The target is a DUF4157 domain-containing protein from Chryseosolibacter.

Target sequence: MLPLKIYTRKRIFNYYTGLSFFIFIWISKLTKDETRLVRHEKIHFLQQVEMLFIFHWLLYAYFYIVSRAKGHGHYVAYRYNPFEIEAYDNEHDVNYLKTRGYFAWAGYVRKYHEFLSRNFEGLPRTRNTIY

Starting nanobody, numbered sequentially along the chain: QVQLQESGGGLVQAGDSLRLSCTTSGSTDYEYGMGWFRQAPGEEREFGASIDPIGYTYYADSVKGRFTISRDNAKNTVYLQMNSLKAEDTAVYYCAAWDPGSYPPKDNYEYWGQGTQVTVSS

The predicted pose of the binder on its target:
Amino acid sequence: MLPLKIYTRKRIFNYYTGLSFFIFIWISKLTKDETRLVRHEKIHFLQQVEMLFIFHWLLYAYFYIVSRAKGHGHYVAYRYNPFEIEAYDNEHDVNYLKTRGYFAWAGYVRKYHEFLSRNFEGLPRTRNTIY
Amino acid sequence: QVQLQESGGGLVQAGDSLRLSCTTSGSTDYEYGMGWFRQAPGEEREFGASIDPIGYTYYADSVKGRFTISRDNAKNTVYLQMNSLKAEDTAVYYCAAWDPGSYPPKDNYEYWGQGTQVTVSS
């Protein structure tokens, strides 16, 4: 019964409450909303399955690196990766896993390009390396 | 250290509107992500709405279309505009914040306000 769910008592590597890699999802017991978090990580599992895992990992890295090369910080590069946009946008929809179409992440590539072109420098009290 | 203070709660009639405010204080080098949660008597705290540091918003299905989250960075204030209120919206509403430089924004809201009561009578 995939993906295999693994519970932890602490944050994973002192940072994450959830992680999806290969056939596993890790769920920290520190999460305040396990149902939402499990759905979020299962969206990432479906993304991996449909892309034979390795192609998802490579494309994820590509989107991240392109964002960093454009001068964005980790938050923008991570949060507005198309795979993460899909997961965050749909993690509250209890029916999403049943109704998700194949390659649904592709529908978020336009949003990725919109955020990729934005200039977040000059926001009060912000370092550009965060955005 | 970030501190959060909610205001604007109160008693209203079904169908009315109400705007909650959450003011942040304390030194930060960058904008934090903000969210509103609510807890009805005898229930667990549930997500309502959030706005991230660059303005991307999302909503729980139960409030989508009726509630609007917004931010005024000049005033360090996040608003929750609640329209078409129903009796089931009665709850204590909490403002929460997360630091985008420290953790992913999944459910790591590190800072919480004291809560403001919203009561909707029919």
């Amino acid at each position: 019964m995939l993906p295999l769910k693994i519970y932890t008592r602490k944050r994973i590597f002192n940072y994450y409450t959830g992680l999806s890699f290969f056939i596993f999802i890790w769920i920290s017991k520190l999460t305040k909303d396990e149902t939402r978090l499990v759905r979020h990580e299962k969206i990432h599992f479906l993304q991996q399955v449909e892309m034979l895992f390795i192609f998802h990992w490579l494309l994820y890295a590509y989107f991240y690196i392109v964002s960093r090369a454009k001068g964005h910080g980790h938050y923008v590069a991570y949060r507005y990766n198309p795979f993460e946009i899909e997961a965050y946008d749909n993690e509250h929809d209890v029916n999403y896993l049943k109704t998700r179409g194949y390659f649904a992440w592709a529908g978020y590539v336009r949003k990725y390009h919109e955020f990729l072109s934005r200039n977040f420098e000059g926001l009060p009290r912000t370092r550009n390396t965060i955005y | 250290q970030v501190q959060l203070q909610e205001s604007g709660g109160g008693l209203v009639q079904a169908g009315d509107s109400l705007r909650l405010s959450c003011t942040t204080s304390g030194s930060t080098d960058y904008e934090y992500g903000m969210g509103w949660f609510r807890q009805a008597p005898g229930e667990e705290r549930e997500f309502g709405a959030s706005i991230d540091p660059i303005g991307y918003t999302y909503y729980a299905d139960s409030v989508k279309g009726r509630f609007t989250i917004s931010r005024d960075n000049a005033k360090n204030t996040v608003y929750l505009q609640m329209n078409s209120l129903k009796a089931e919206d009665t709850a204590v509403y909490y403002c929460a914040a997360w630091d985008p430089g420290s953790y992913p924004p999944k459910d790591n809201y590190e800072y919480w306000g004291q809560g403001t009561q919203v009561t909707v009578s029919s």

All structures and binding effects described here are predictions, and none has been measured.

## Variant 1: positions 30 and 107

Tryptophan in place of the binder's Tyr30 (CDR1), with glutamate in place of Asp107 (CDR3), is predicted to be deleterious. Tyr30 rests against target Thr126, Ile130 and Tyr131, while Asp107 forms a salt bridge with target Arg36 and hydrogen-bonds to Thr17, Thr31 and nearby backbone. Larger side chains may fit poorly, but the variant cannot be placed reliably.

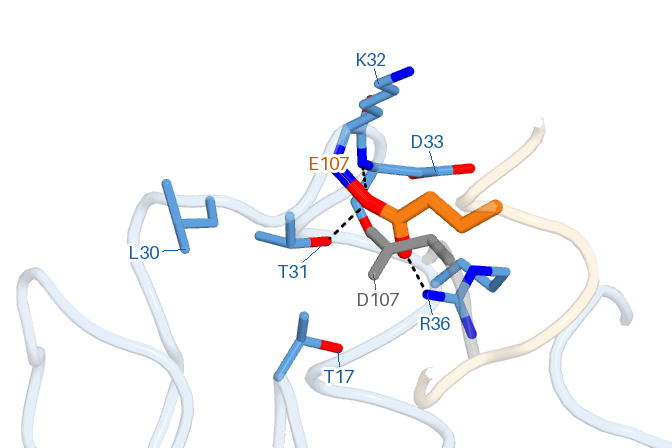
Glutamate in place of Asp107 near target Thr17, Thr31 and Arg36, with the old side chain gray, the new orange and target residues blue. Throughout, dashed lines are the polar contacts of just the one model drawn; the text follows the consensus of the predictions, so the two can differ.

## Variant 2: position 31

The calculation disfavors aspartate in place of Glu31 in CDR1. Glu31 hydrogen-bonds to target Tyr131 through its backbone, which aspartate shares, so this contact does not explain the result. No dependable pose emerges.

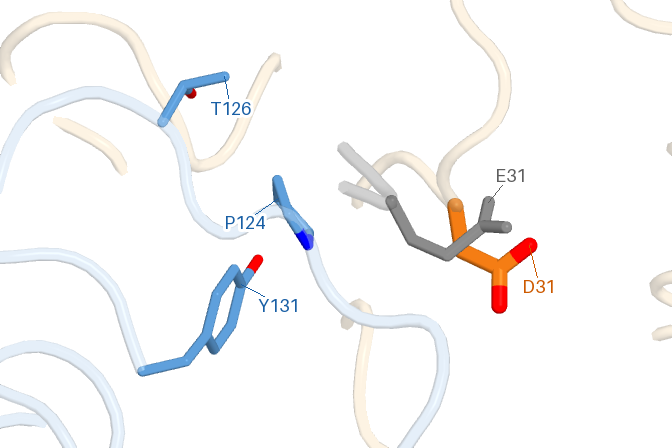
Aspartate in place of Glu31, with target Pro124, Thr126 and Tyr131.

## Variant 3: positions 26, 105 and 107

Phenylalanine in place of Gly26, valine in place of Pro105 and glutamate in place of Asp107 are together disfavored. Gly26 in CDR1 has no lasting contact, whereas Pro105 in CDR3 lies against target Tyr75 and Tyr88. With the pose uncertain, no single substitution can be blamed.

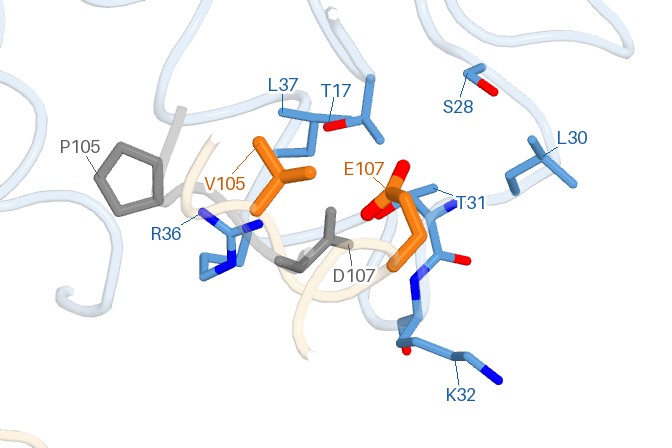
Valine in place of Pro105 and glutamate in place of Asp107, overlaid on the earlier pose near target Thr17, Thr31 and Arg36.

## Variant 4: positions 28, 30 and 105

A variant with glutamate in place of Thr28, serine in place of Tyr30 and tryptophan in place of Pro105 is predicted to be deleterious. Thr28 in CDR1 makes no consistent contact, but the other substitutions replace rings that pack against the target. The new arrangement is unresolved.

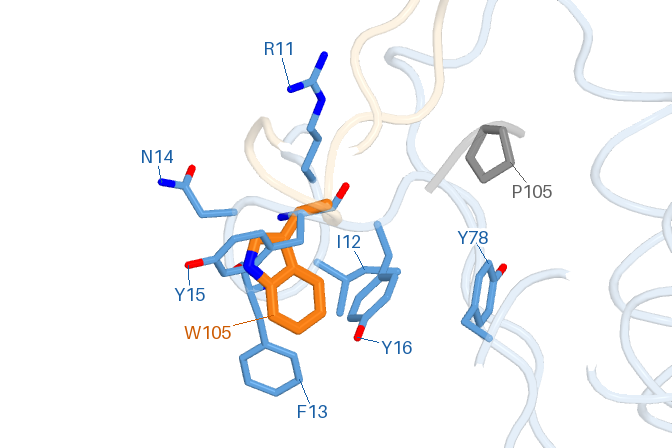
Tryptophan in place of Pro105, overlaid on the earlier pose near target Tyr15, Tyr16 and Tyr78.

## Variant 5: positions 52, 101 and 104

Phenylalanine in place of Asp52, threonine in place of Gly101 and alanine in place of Pro104 are jointly disfavored. Asp52 in CDR2 hydrogen-bonds to target Tyr75 and Tyr80, which a phenyl ring cannot do. In CDR3, Gly101 grazes target Ile130 and Pro104 meets Tyr15 and Tyr16. Lost hydrogen bonds are a plausible cause, though no reliable pose confirms it.

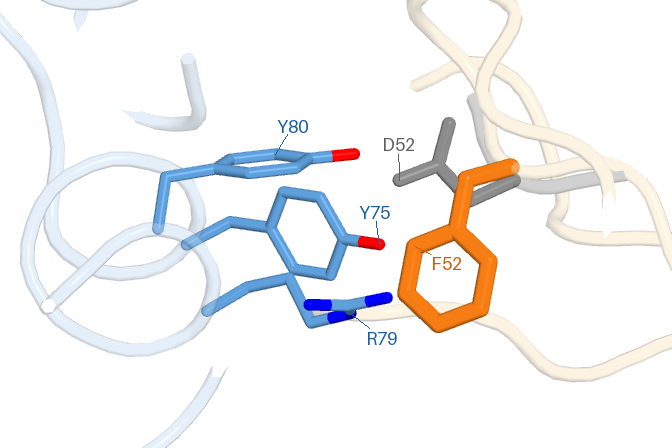
Phenylalanine in place of Asp52, overlaid on the earlier pose beside target Tyr75, Arg79 and Tyr80.

## Variant 6: position 105

Glycine in place of Pro105 is predicted to be deleterious. It removes the ring touching target Tyr75 and Tyr88 and frees the backbone. Either effect might unsettle this version of CDR3, whose placement becomes uncertain.

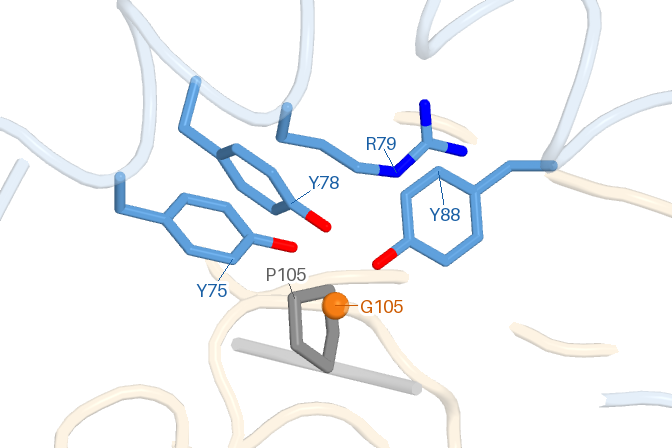
Glycine in place of Pro105, with target Tyr75, Tyr78 and Tyr88.

## Variant 7: positions 56 and 103

The calculation disfavors tryptophan in place of both Tyr56 (CDR2) and Tyr103 (CDR3). Tyr103 leans on target Arg11. Tyr56 packs against target Arg79, Tyr80 and Phe115 and hydrogen-bonds to Asp89 and Lys111. Tryptophan is bulkier and lacks the hydroxyl, which may matter, but no trustworthy pose is found.

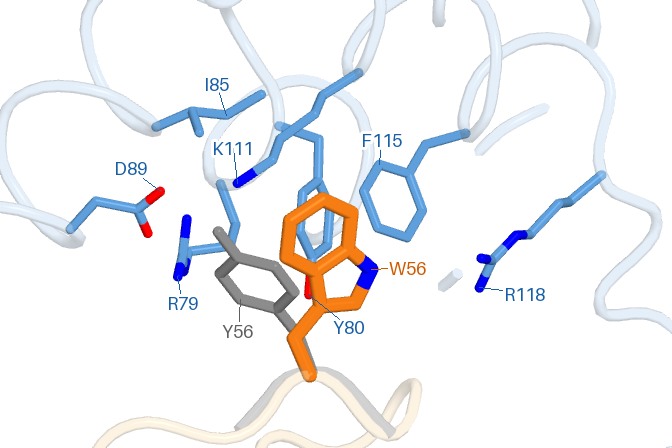
Tryptophan in place of Tyr56, overlaid on the earlier pose among target Tyr80, Asp89, Lys111 and Phe115.

## Variant 8: positions 56 and 107

Arginine in place of Tyr56, with tyrosine in place of Asp107, is predicted to be deleterious. The first brings positive charge toward target Arg79 and Lys111, and the second removes the charge paired with target Arg36. Both explanations are tentative because the pose is unresolved.

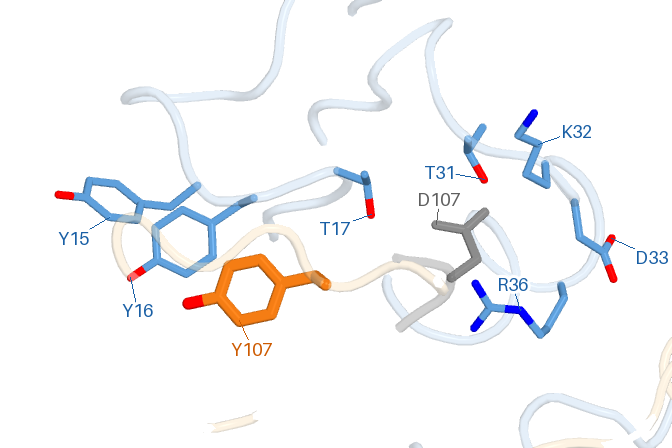
Tyrosine in place of Asp107, overlaid on the earlier pose near target Thr17, Thr31 and Arg36.

## Variant 9: position 58

Lysine in place of Tyr58 in CDR2 is predicted to be beneficial. The tyrosine only brushes target Arg79 and Tyr88. Lysine forms a salt bridge with target Glu91 and a hydrogen bond to the Tyr88 backbone, while binder Tyr56 gains packing against Lys111. A flexible, positive side chain apparently suits this acidic spot, and the variant replaces the starting design as the incumbent.

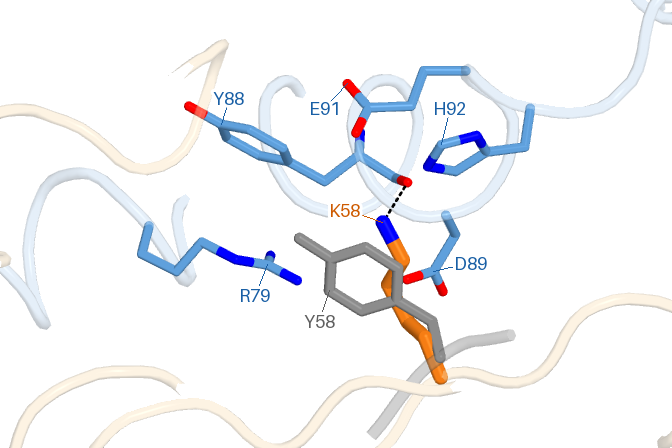
Lysine in place of Tyr58, with target Arg79, Tyr88 and Glu91.

## Variant 10: positions 53 and 100

Alanine in place of both Pro53 (CDR2) and Pro100 (CDR3) is disfavored. Each proline packs against target Tyr75 and Tyr131, but only the contact between position 53 and Tyr131 survives. Binder Glu31 also loses its hydrogen bond, and binder Lys106 its packing on target Tyr88. The rings probably supply both nonpolar surface and loop shape.

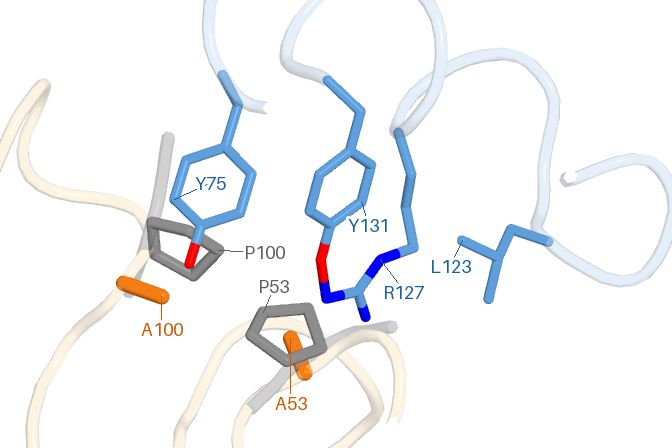
Alanine in place of Pro53 and Pro100, with target Tyr75 and Tyr131.

## Variant 11: positions 105 and 108

The calculation favors glycine in place of Pro105 combined with aspartate in place of Asn108, both in CDR3. Gly105 trades packing on target Tyr88 for a backbone hydrogen bond to it. Asn108 had no stable contact, but Asp108 pairs with target Arg36 and hydrogen-bonds to Thr17, Thr31 and the Lys32 backbone. Binder Lys106 gains a hydrogen bond to target Tyr78.

Asp108 thus occupies the site first held by Asp107, which now sits near target Glu91. This suggests a shifted loop, and may explain why a glycine disfavored in variant 6 is accepted here. Both substitutions enter the incumbent.

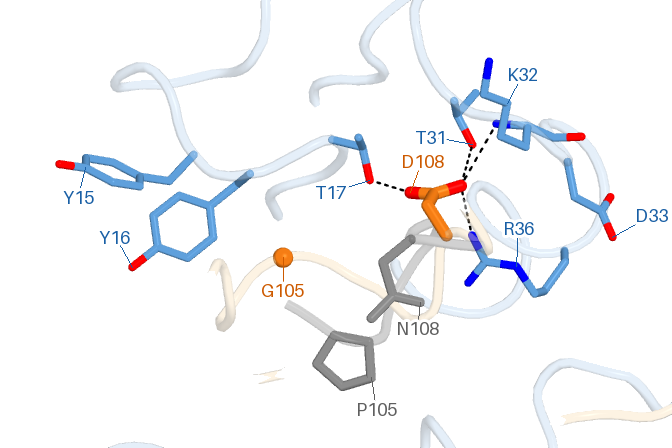
Glycine in place of Pro105 and aspartate in place of Asn108, with target Thr17, Thr31, Lys32 and Arg36.

## Variant 12: positions 52 and 104

Methionine in place of Asp52, with arginine in place of Pro104, is predicted to be strongly deleterious. Methionine gives up the hydrogen bonds to target Tyr75 and Tyr80. Arginine exchanges packing on target Tyr16 and Tyr78 for Tyr15 and Arg11, whose like charge probably repels it. Binder Asp108 also loses its bond to the target Lys32 backbone.

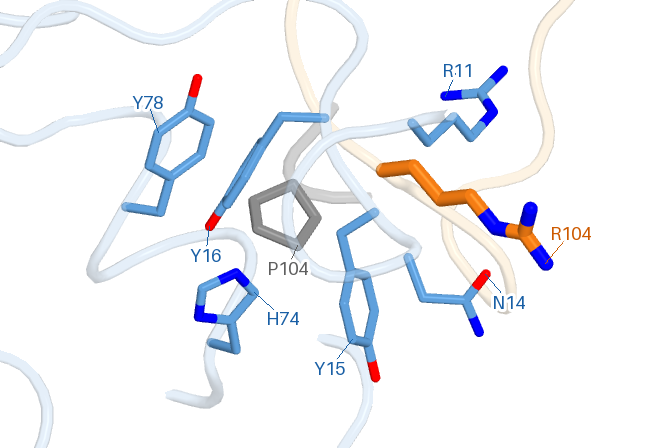
Arginine in place of Pro104, with target Arg11, Tyr15, Tyr16 and Tyr78.

## Variant 13: position 109

Tryptophan in place of Tyr109 in CDR3 is disfavored. Tyrosine skims target Lys32, and the larger ring adds only a glancing contact with His92. Binder Glu31 and Lys106 gain some packing, but Asp108 again loses its bond to the target Lys32 backbone, perhaps the costlier change.

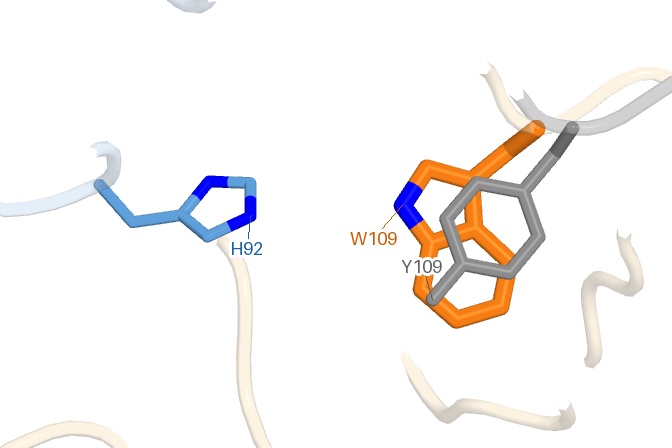
Tryptophan in place of Tyr109, with target His92.

## Variant 14: positions 52 and 106

The calculation strongly disfavors valine in place of Asp52 together with threonine in place of Lys106. Lys106 in CDR3 forms a salt bridge with target Glu41 and hydrogen-bonds to His40 and Tyr78. Threonine is short and uncharged, and valine cannot reproduce the hydrogen bonds of Asp52. Two polar anchors are probably lost, and no credible pose remains.

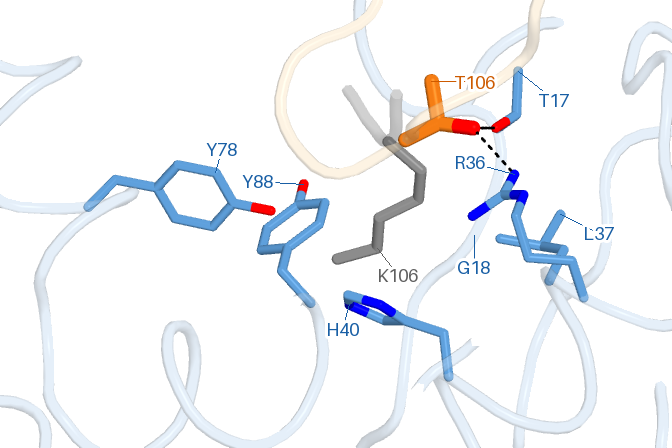
Threonine in place of Lys106, with target Leu37, His40 and Tyr78.

## Variant 15: positions 31 and 107

Aspartate in place of Glu31, with glutamate in place of Asp107, is predicted to be beneficial. Position 31 exchanges its backbone bond to target Tyr131 for a salt bridge with Arg125. The longer Glu107 reaches target Arg79 and still packs on Tyr88, though it remains near the like-charged Glu91.

Both substitutions appeared in disfavored variants of the starting design, when position 107 faced target Arg36, so their value seems to depend on context. The pair joins the incumbent.

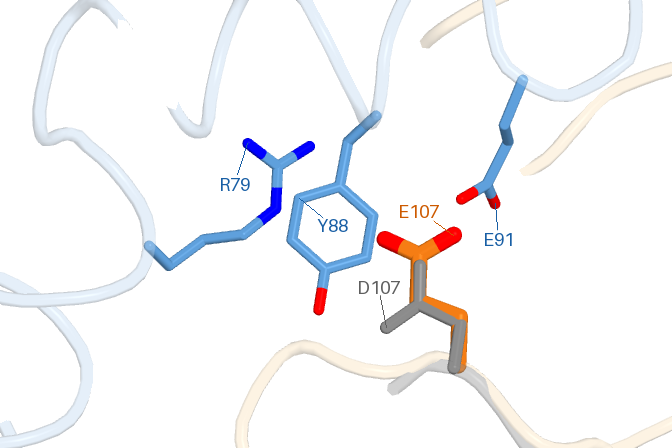
Glutamate in place of Asp107, with target Arg79, Tyr88 and Glu91.

## Variant 16: positions 28 and 105

Glutamine in place of Thr28 and methionine in place of Gly105 are together predicted to be neutral. Position 28 loses a faint contact with target Arg125. Met105 keeps the backbone bond to target Tyr88, adds one to Tyr78 and packs against Tyr15, Tyr16, His74 and Tyr78. The contacts do not explain the lack of gain, and the incumbent stands.

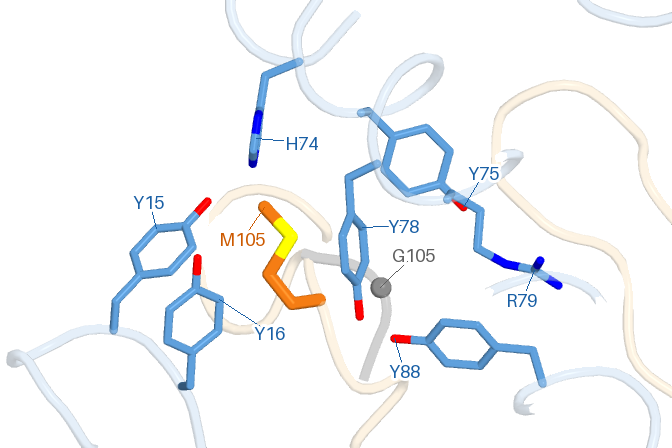
Methionine in place of Gly105, with target Tyr15, Tyr16, His74 and Tyr78.

## Variant 17: positions 30, 103 and 110

Glycine in place of both Tyr30 and Tyr103, with aspartate in place of Glu110, is favored by the calculation. By now Tyr30 scarcely reaches the target, so little is given up. Gly103 trades packing on target Thr17 for a backbone hydrogen bond to Arg11. In CDR3, Asp110 forms a salt bridge with target Lys32, where glutamate only packed. The new polar contacts may outweigh the lost rings, although their contributions cannot be separated. All three substitutions are kept.

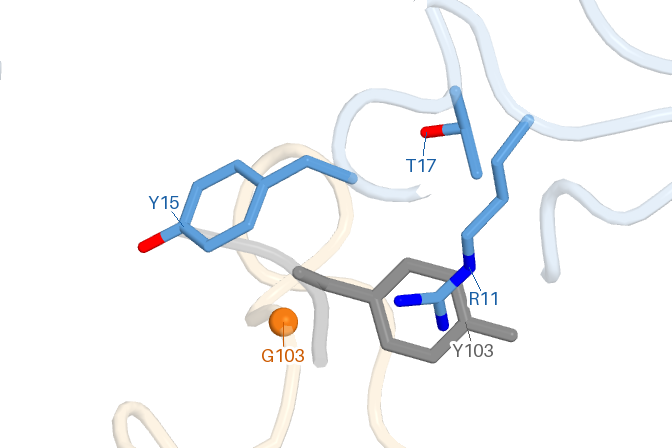
Glycine in place of Tyr103, with target Arg11, Tyr15 and Thr17.

## The resulting design

Variant 17 is the best overall, strongly favored over the starting design and with a confidently predicted interface. It carries Gly30, Asp31, Lys58, Gly103, Gly105, Glu107, Asp108 and Asp110.

Final sequence: QVQLQESGGGLVQAGDSLRLSCTTSGSTDGDYGMGWFRQAPGEEREFGASIDPIGYTKYADSVKGRFTISRDNAKNTVYLQMNSLKAEDTAVYYCAAWDPGSGPGKEDYDYWGQGTQVTVSS

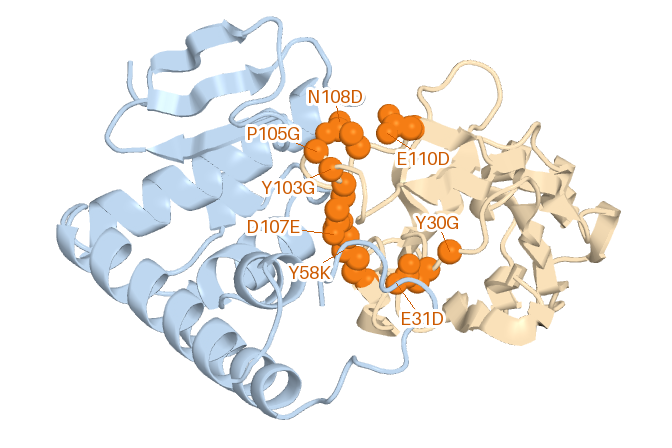
The final complex, with the target pale blue, the binder pale orange and side chains that differ from the start as orange spheres.

The predictions favor a binder that matches the target's charges locally. Lysines at binder positions 58 and 106 meet target Glu91 and Glu41, and Lys58 is the only gain traced to a single substitution. Acids at 99, 107, 108 and 110 meet target Arg125, Arg79, Arg36 and Lys32, respectively, while Asp31 lies against Arg125 and hydrogen-bonds to Tyr131.

The target's aromatic surface suits binder Pro53, Ile54, Tyr56, Trp98 and Pro100, with Asp52 hydrogen-bonding to target Tyr75 and Tyr80. Binder positions 103 and 105 contribute backbone hydrogen bonds, for which glycine suffices in the final loop.

The calculation disfavors extra bulk at binder position 109. It also disfavors combinations that put a nonpolar residue at 52, replace Tyr56, trim both Pro53 and Pro100, remove the charge at 106 or place arginine at 104 beside target Arg11.